User: The target is primosomal replication protein N: MEENTITLSGTILEIEEPRFAPAGMPHQRFLLEHRSRQVEAGNPRIVQVKLLVEIRGELVRSAQRQVVVGQRVRVRGFLDRAGYSRSEYQDGTTGRTVLHAQMIETSP
The starting nanobody is: QVQLQESGGGLVQAGGSLRLSCAVSGISISDARTYWYRQAPGKQRELVAIIGFFGKAGYADSAKGRFTISRDNTKNTVYLQMDNLKPEDTAVYYCNADFDSVNYWGQGTQVTVSS

Modelled complex:
């Protein structure tokens, strides 16, 4: 069985207003900026990435206090292609990778 | 290939208006953070306006109340409406798109405001 578990911490830059799917399930997206020092093949480097995070269902409500612009958070979840923001440039090609959150907590 | 092309610059008298356009190809602007910057001769490039990933606008103090950033996702184009122009707004205006943590730049359009 293949694994797809990602943990990423960072600062929340932007938050979309919560929306509701046709069946009434809430969902919300926010933009997470990660910055860290990493070692790759023995070489230190500064990395910075802005990743779209999607929250669905009960987590939208339960994470309300953590999902605030400027808040540092740790997100655990899985990666998938964007479901609502598809690329229009080629059939079956690049959608943006999205972190689907399963857990969100404040990060020190 | 991602390309940004600014247009709409020109010469205008103080108090006048211009609308700048940034036509984008290769990426969807609905998936990007987009900025307008300007650079006057001998000065550092400065931020003028941002339209965020989810469509919220932000402005530098020098632009507030006079400039409006907007986007049209169906035309994949970002706009800067510039009203009540002043000679100090004279600069080359650049659009910039931050898509998937990569920044793309246009080549700029000249705006000249005469007194």
């Amino acid at each position: 069985m293949e694994e797809n578990t990602i943990t990423l911490s960072g600062t929340i830059l932007e938050i979309e207003e919560p929306r509701f799917a046709p069946a009434g399930m809430p969902h919300q997206r926010f933009l997470l900026e990660h910055r860290s020092r990493q070692v790759e093949a023995g070489n230190p480097r500064i990395v910075q990435v802005k990743l779209l995070v999607e929250i669905r269902g009960e987590l939208v409500r339960s994470a309300q206090r953590q999902v605030v612009v400027g808040q540092r958070v740790r997100v655990r979840g899985f990666l998938d292609r964007a479901g609502y923001s598809r690329s229009e440039y080629q059939d079956g090609t690049t959608g943006r990778t999205v972190l689907h959150a399963q857990m969100i907590e404040t990060s020190p | 290939q991602v390309q940004l092309q600014e247009s709409g610059g020109g010469l205008v008298q103080a108090g006048g208006s211009l609308r700048l356009s940034c036509a984008v190809s290769g990426i969807s602007i609905s998936d990007a953070r987009t900025y307008w910057y300007r650079q006057a001769p001998g000065k550092q490039r400065e931020l003028v306006a941002i339209i965020g990933f989810f469509g919220k606008a932000g402005y530098a103090d020098s632009a507030k109340g006079r400039f409006t950033i907007s986007r049209d996702n169906t035309k994949n184009t970002v706009y800067l409406q510039m009203d009540n122009l002043k000679p100090e707004d004279t600069a080359v205006y650049y659009c910039n798109a931050d898509f998937d943590s990569v920044n793309y730049w246009g080549q700029g359009t000249q705006v000249t405001v005469s007194s």
How does it sit on the target?

Advisor: All structures and outcomes here are computed predictions, not measurements. Numbering runs sequentially along each chain. In the binder's CDR2, F53 rests against target L31, L52 and R96, while F54 lies among target E14, I15, E16, R29, F30 and L52. Binder D31 and R33 in CDR1 and D98 in CDR3 form salt bridges with target R96, E14 and K50, respectively.

User: What does F53L do?

Advisor: Computed binding goes up, and this variant becomes the parent sequence. Leucine keeps the backbone hydrogen bond to target E14 and the contact with L31, but leaves L52 and R96. The binder shifts, its G26 bonding to target T94 and its D31 losing the salt bridge. The smaller side chain may allow better seating.

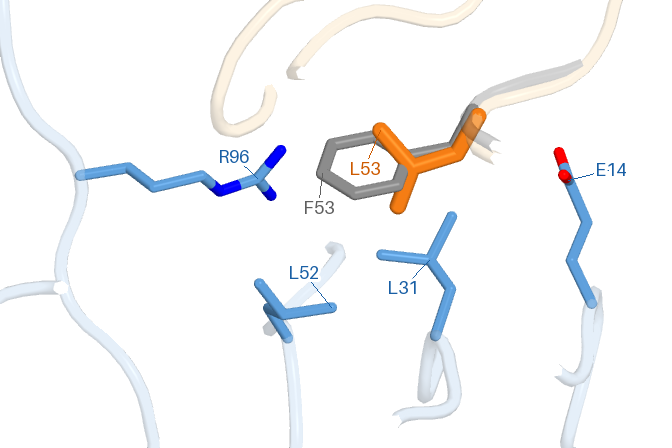
F53L, with the old side chain gray, the new one orange, and target E14, L31, L52 and R96 blue. Dashes in these pictures mark polar contacts in a single prediction; the text goes by what most predictions agree on, which may be fewer bonds.

User: And S30I with F54K?

Advisor: Predicted binding is greatly reduced. Binder S30 has no stable contact to lose, so the likelier cause is a charge replacing the well-packed F54 ring, but no reliable placement emerges to show this.

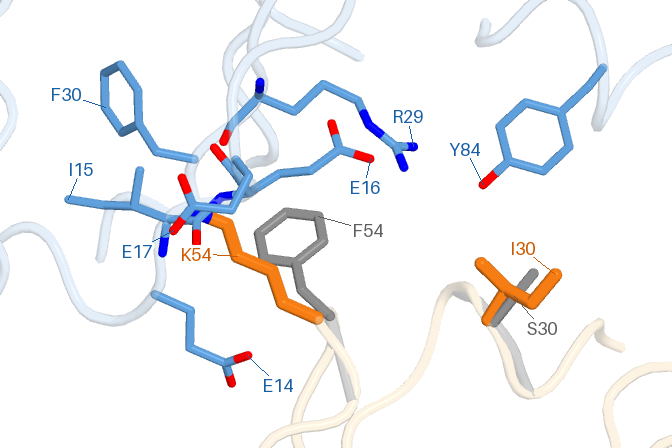
F54K and S30I overlaid on the parent's pose, with target E14, E16, R29, F30 and Y84.

User: What about I29V with D98E?

Advisor: This is a better predicted binder, and both changes carry forward. Binder position 29 makes no lasting contact either way. E98 keeps the salt bridge to target K50 and now also lies against it. Glutamate's extra reach plausibly helps, though this variant doesn't separate the two changes.

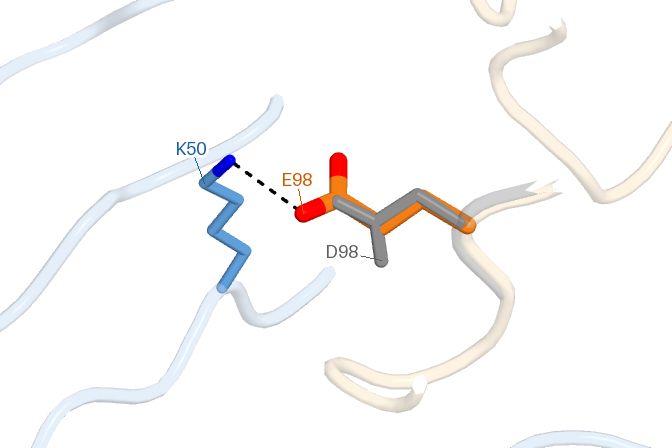
D98E beside target K50.

User: How do D31F and A57L fare?

Advisor: Predicted binding is improved, so both join the parent sequence. Binder D31 sits near the like-charged target E88, whereas F31 spreads over target L52, A82, G83 and R96. Binder D100 also gains a salt bridge to R96 and a hydrogen bond to the target T97 backbone. Binder position 57 stays out of steady contact, which suggests that relieved repulsion and new packing at 31 matter more.

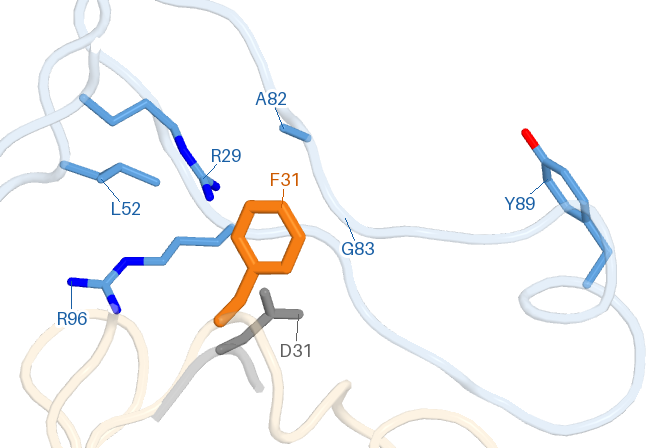
D31F among target L52, A82, G83 and R96.

User: What happens with R33K?

Advisor: Computed binding goes down sharply. Arginine lies against target E14 and L31 and pairs with E14's charge, while lysine holds no stable contact. The binder moves, and its G26 and L53 lose their hold. Positive charge apparently isn't enough without arginine's longer, flat-ended side chain.

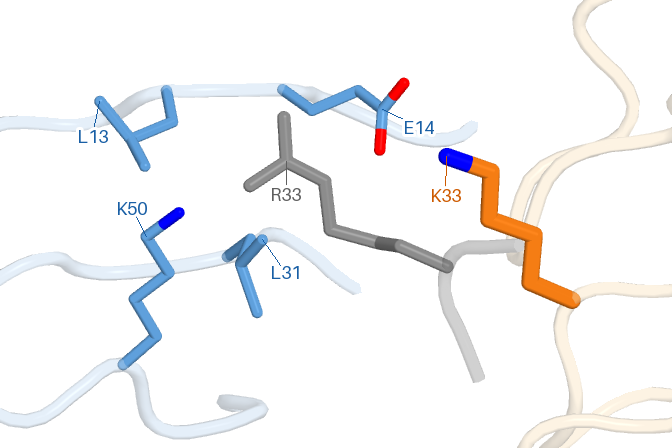
R33K with target L13, E14, L31 and K50.

User: And F99W?

Advisor: It is a poorer predicted binder. Either ring at this CDR3 position covers target T94, G95 and R96, but binder D100 loses its salt bridge to R96, perhaps disturbed by a bulkier neighbour.

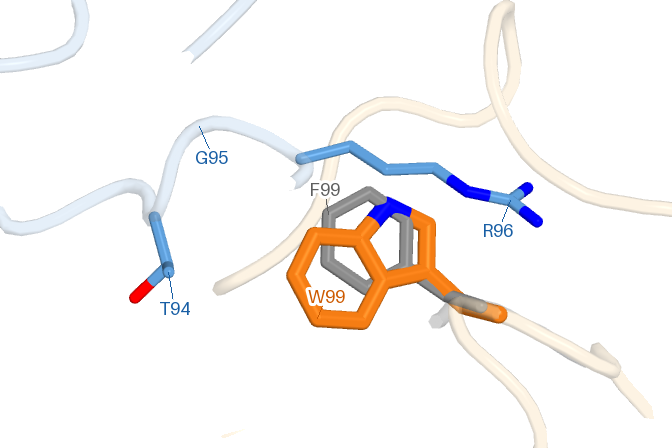
F99W against target T94, G95 and R96.

User: What about G52S with L53F?

Advisor: Predicted binding is much reduced. Binder S52 adds a hydrogen bond to target E14, while F53 trades target L31 for L52 and R96. Binder S28 gains contact with target E88, but D100 loses a bond to target T97. The new contacts seem not to repay the lost ones.

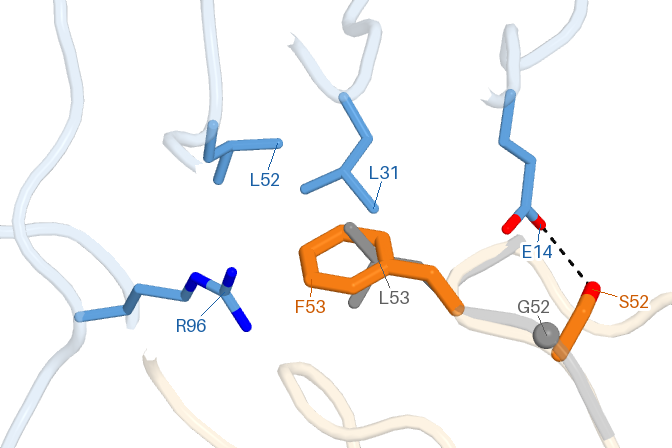
L53F and G52S with target E14, L31, L52 and R96.

User: G26A together with F31W?

Advisor: Computed binding is essentially unchanged, and the parent sequence stays. Tryptophan covers the same target patch as phenylalanine. Binder A26 loses the backbone bond to target T94, and binder D100 and S101 shed some contacts, so the contacts don't explain the level result.

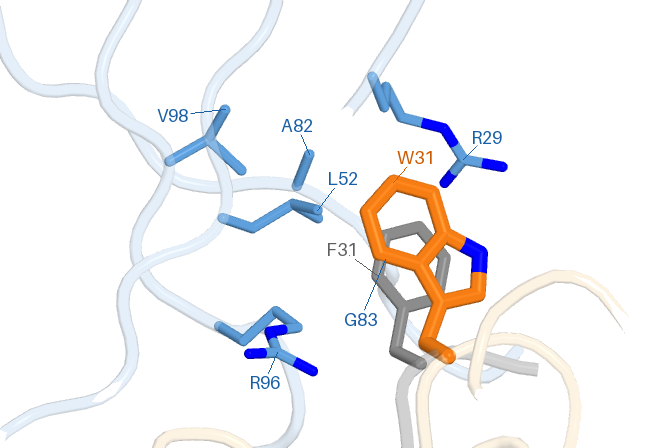
F31W among target L52, A82, G83 and R96.

User: How about G26T and F54Y?

Advisor: The variant is a far poorer predicted binder, with no dependable pose. Threonine may restrict the backbone that bonds to target T94, or tyrosine's hydroxyl may not fit the site around binder F54. Neither can be singled out.

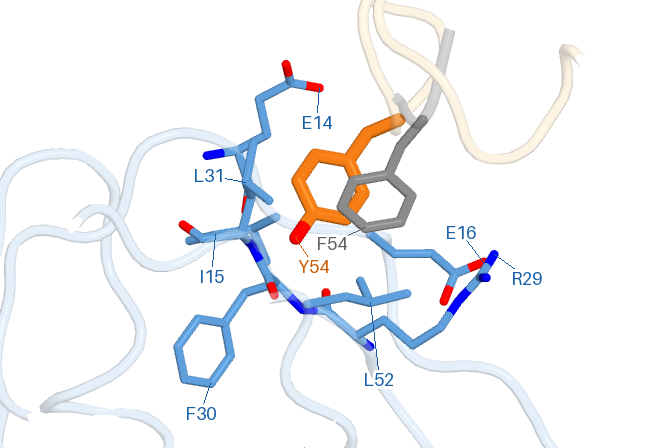
F54Y overlaid on the parent's pose, with target E14, I15, E16, R29, F30 and L52.

User: What does E98M do?

Advisor: Computed binding drops steeply. Methionine is similar in length but uncharged, and only grazes target K50. The lost salt bridge is the likely cause.

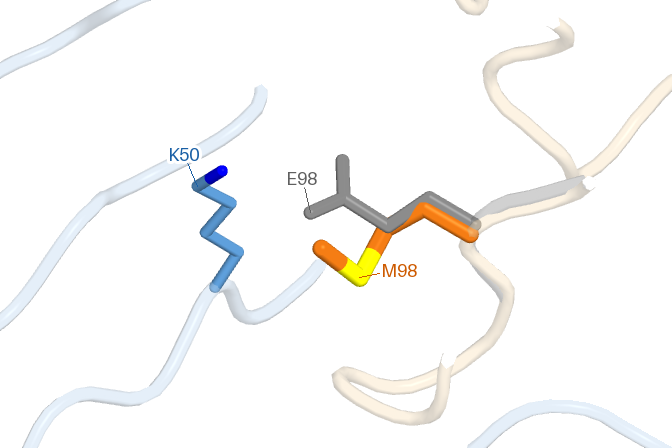
E98M beside target K50.

User: And F54W?

Advisor: Predicted binding is reduced. Tryptophan touches the same target residues but loses the backbone hydrogen bond to target E14, suggesting that the larger ring nudges the loop out of place.

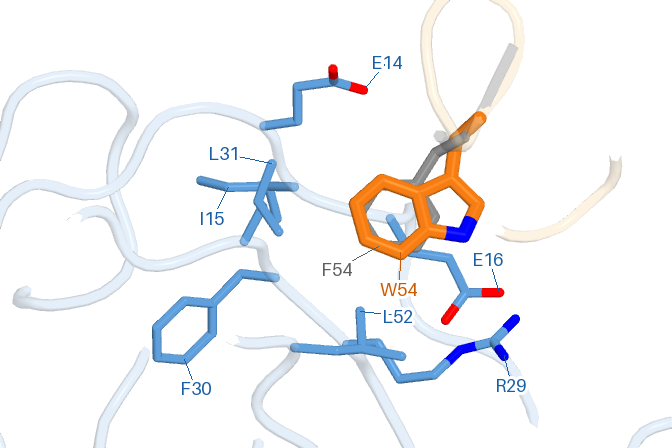
F54W among target E14, I15, E16, R29, F30 and L52.

User: What about F54R with S101L?

Advisor: Computed binding goes far down, and the binder can't be placed with confidence. Arginine puts a charge where the F54 ring fits, while leucine replaces a serine that touches target V49 and hydrogen-bonds to the K50 backbone. Either could be costly.

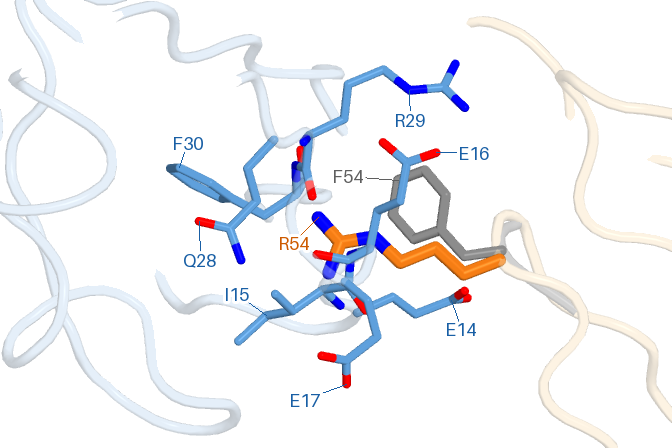
F54R overlaid on the parent's pose, with target E14, I15, E16, R29 and F30.

User: How does A32V fare?

Advisor: It makes a much poorer predicted binder. Both side chains merely brush target R96, but binder F31 slides from target L52 and G83 toward G95, and binder G26 loses its backbone bond. Branched valine probably reshapes CDR1.

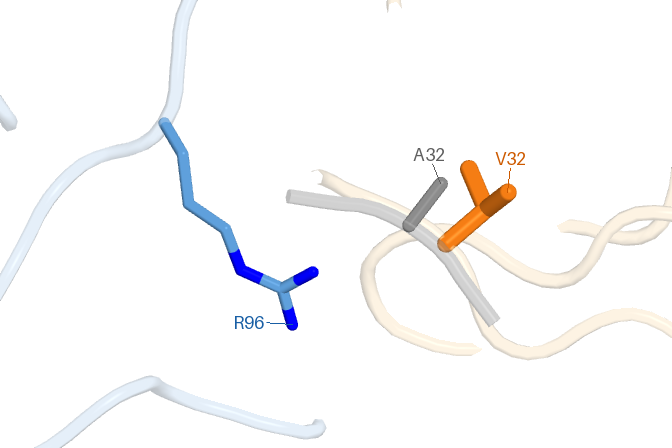
A32V near target R96.

User: And F99Y with D100N?

Advisor: Predicted binding is strongly reduced. Tyrosine hydrogen-bonds to the target T94 backbone but no longer lies across T94 and G95. Neutral asparagine gives up the salt bridge to target R96 and the bonds to T97, bonding to G95 instead. CDR1 loses contacts too, and both changes may contribute.

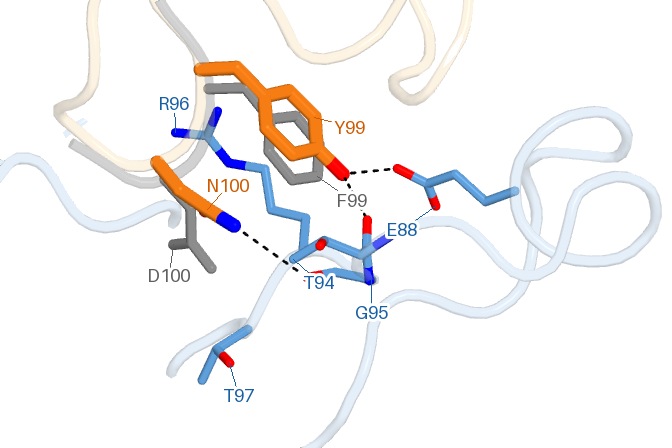
F99Y and D100N with target T94, G95, R96 and T97.

User: What about L53F alone?

Advisor: Computed binding falls a long way, leaving no trustworthy pose. This change is therefore damaging even without G52S, supporting the idea that leucine fits better against target L31.

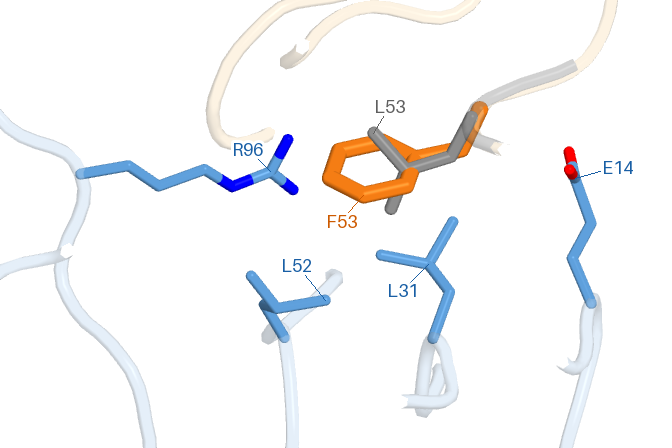
L53F with target E14, L31, L52 and R96.

User: E98D combined with F99W?

Advisor: This is a far poorer predicted binder. Aspartate keeps the salt bridge to target K50 but not the packing, tryptophan keeps the ring's contacts, and binder D100 loses its bonds to target T97. The loss exceeds that of F99W alone, suggesting that glutamate's length matters.

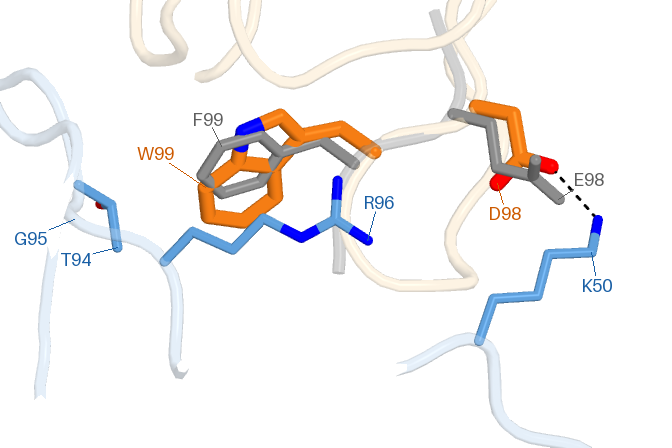
F99W and E98D with target K50, T94, G95 and R96.

User: What do G26S and F31L do?

Advisor: Predicted binding stays about level, and neither change is kept. Serine preserves the backbone bond to target T94. Leucine retains its hold on target R96 but not L52, A82 or G83, so an aromatic ring seems optional here.

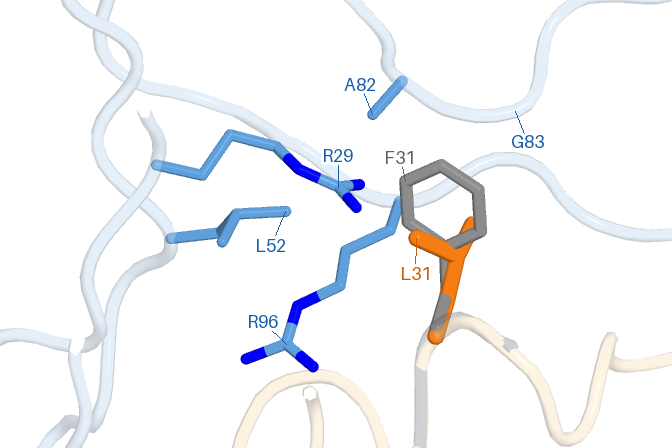
F31L with target L52, A82, G83 and R96.

User: And F31D with F99Y?

Advisor: Computed binding goes down. Aspartate keeps only the backbone bond to target R96, and tyrosine just skims target T94, G95 and R96. Binder G26, L53 and F54 also lose contacts. Greater polarity at either changed position may loosen the packing.

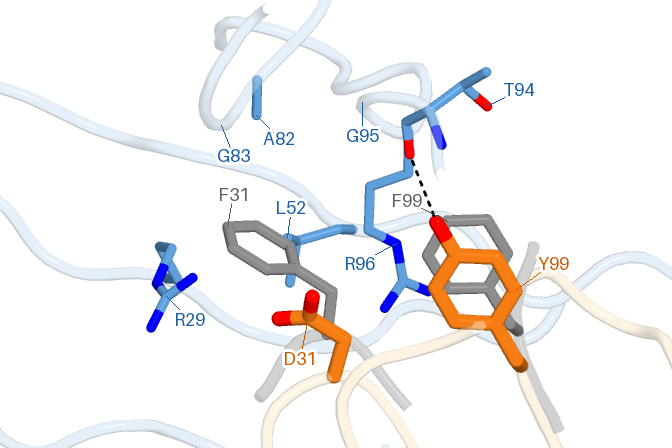
F31D and F99Y with target L52, A82, G83, T94, G95 and R96.

User: Which design comes out best overall?

Advisor: The one carrying I29V, D31F, F53L, A57L and D98E, a far better predicted binder than the start, with a confidently modelled interface: QVQLQESGGGLVQAGGSLRLSCAVSGISVSFARTYWYRQAPGKQRELVAIIGLFGKLGYADSAKGRFTISRDNTKNTVYLQMDNLKPEDTAVYYCNAEFDSVNYWGQGTQVTVSS

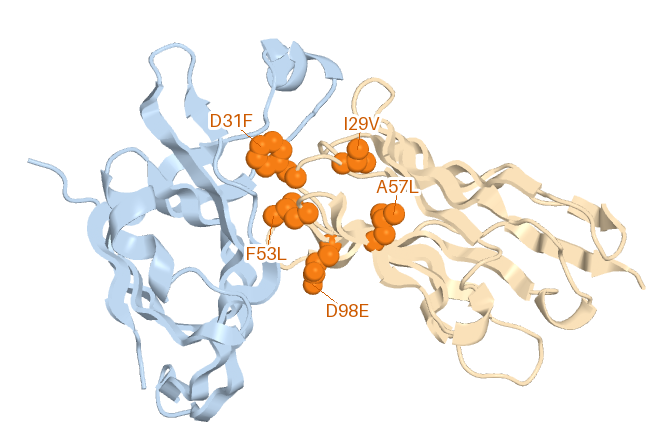
The final complex, with the target pale blue, the binder pale orange and the changed side chains as orange spheres.

User: What does this target want from a binder?

Advisor: The predictions favor closely sized hydrophobic side chains alongside matched charges. In CDR2, that means leucine at 53 against target L31, and phenylalanine at 54 among target E14 to E16, R29, F30 and L52. In CDR1, they favor a hydrophobic residue at 31 against target R96, a small alanine at 32, and arginine at 33 for target E14. In CDR3, they favor glutamate at 98 for target K50, phenylalanine at 99 over target T94 to R96, and probably aspartate at 100 for target R96 and T97.

On the binder, they argue against phenylalanine at 53, lysine at 33, valine at 32, loss of charge at 98, and tryptophan at 54 or 99. Positive charge at 54 and tyrosine at 54 or 99 also look unfavorable, though those appear only alongside other changes.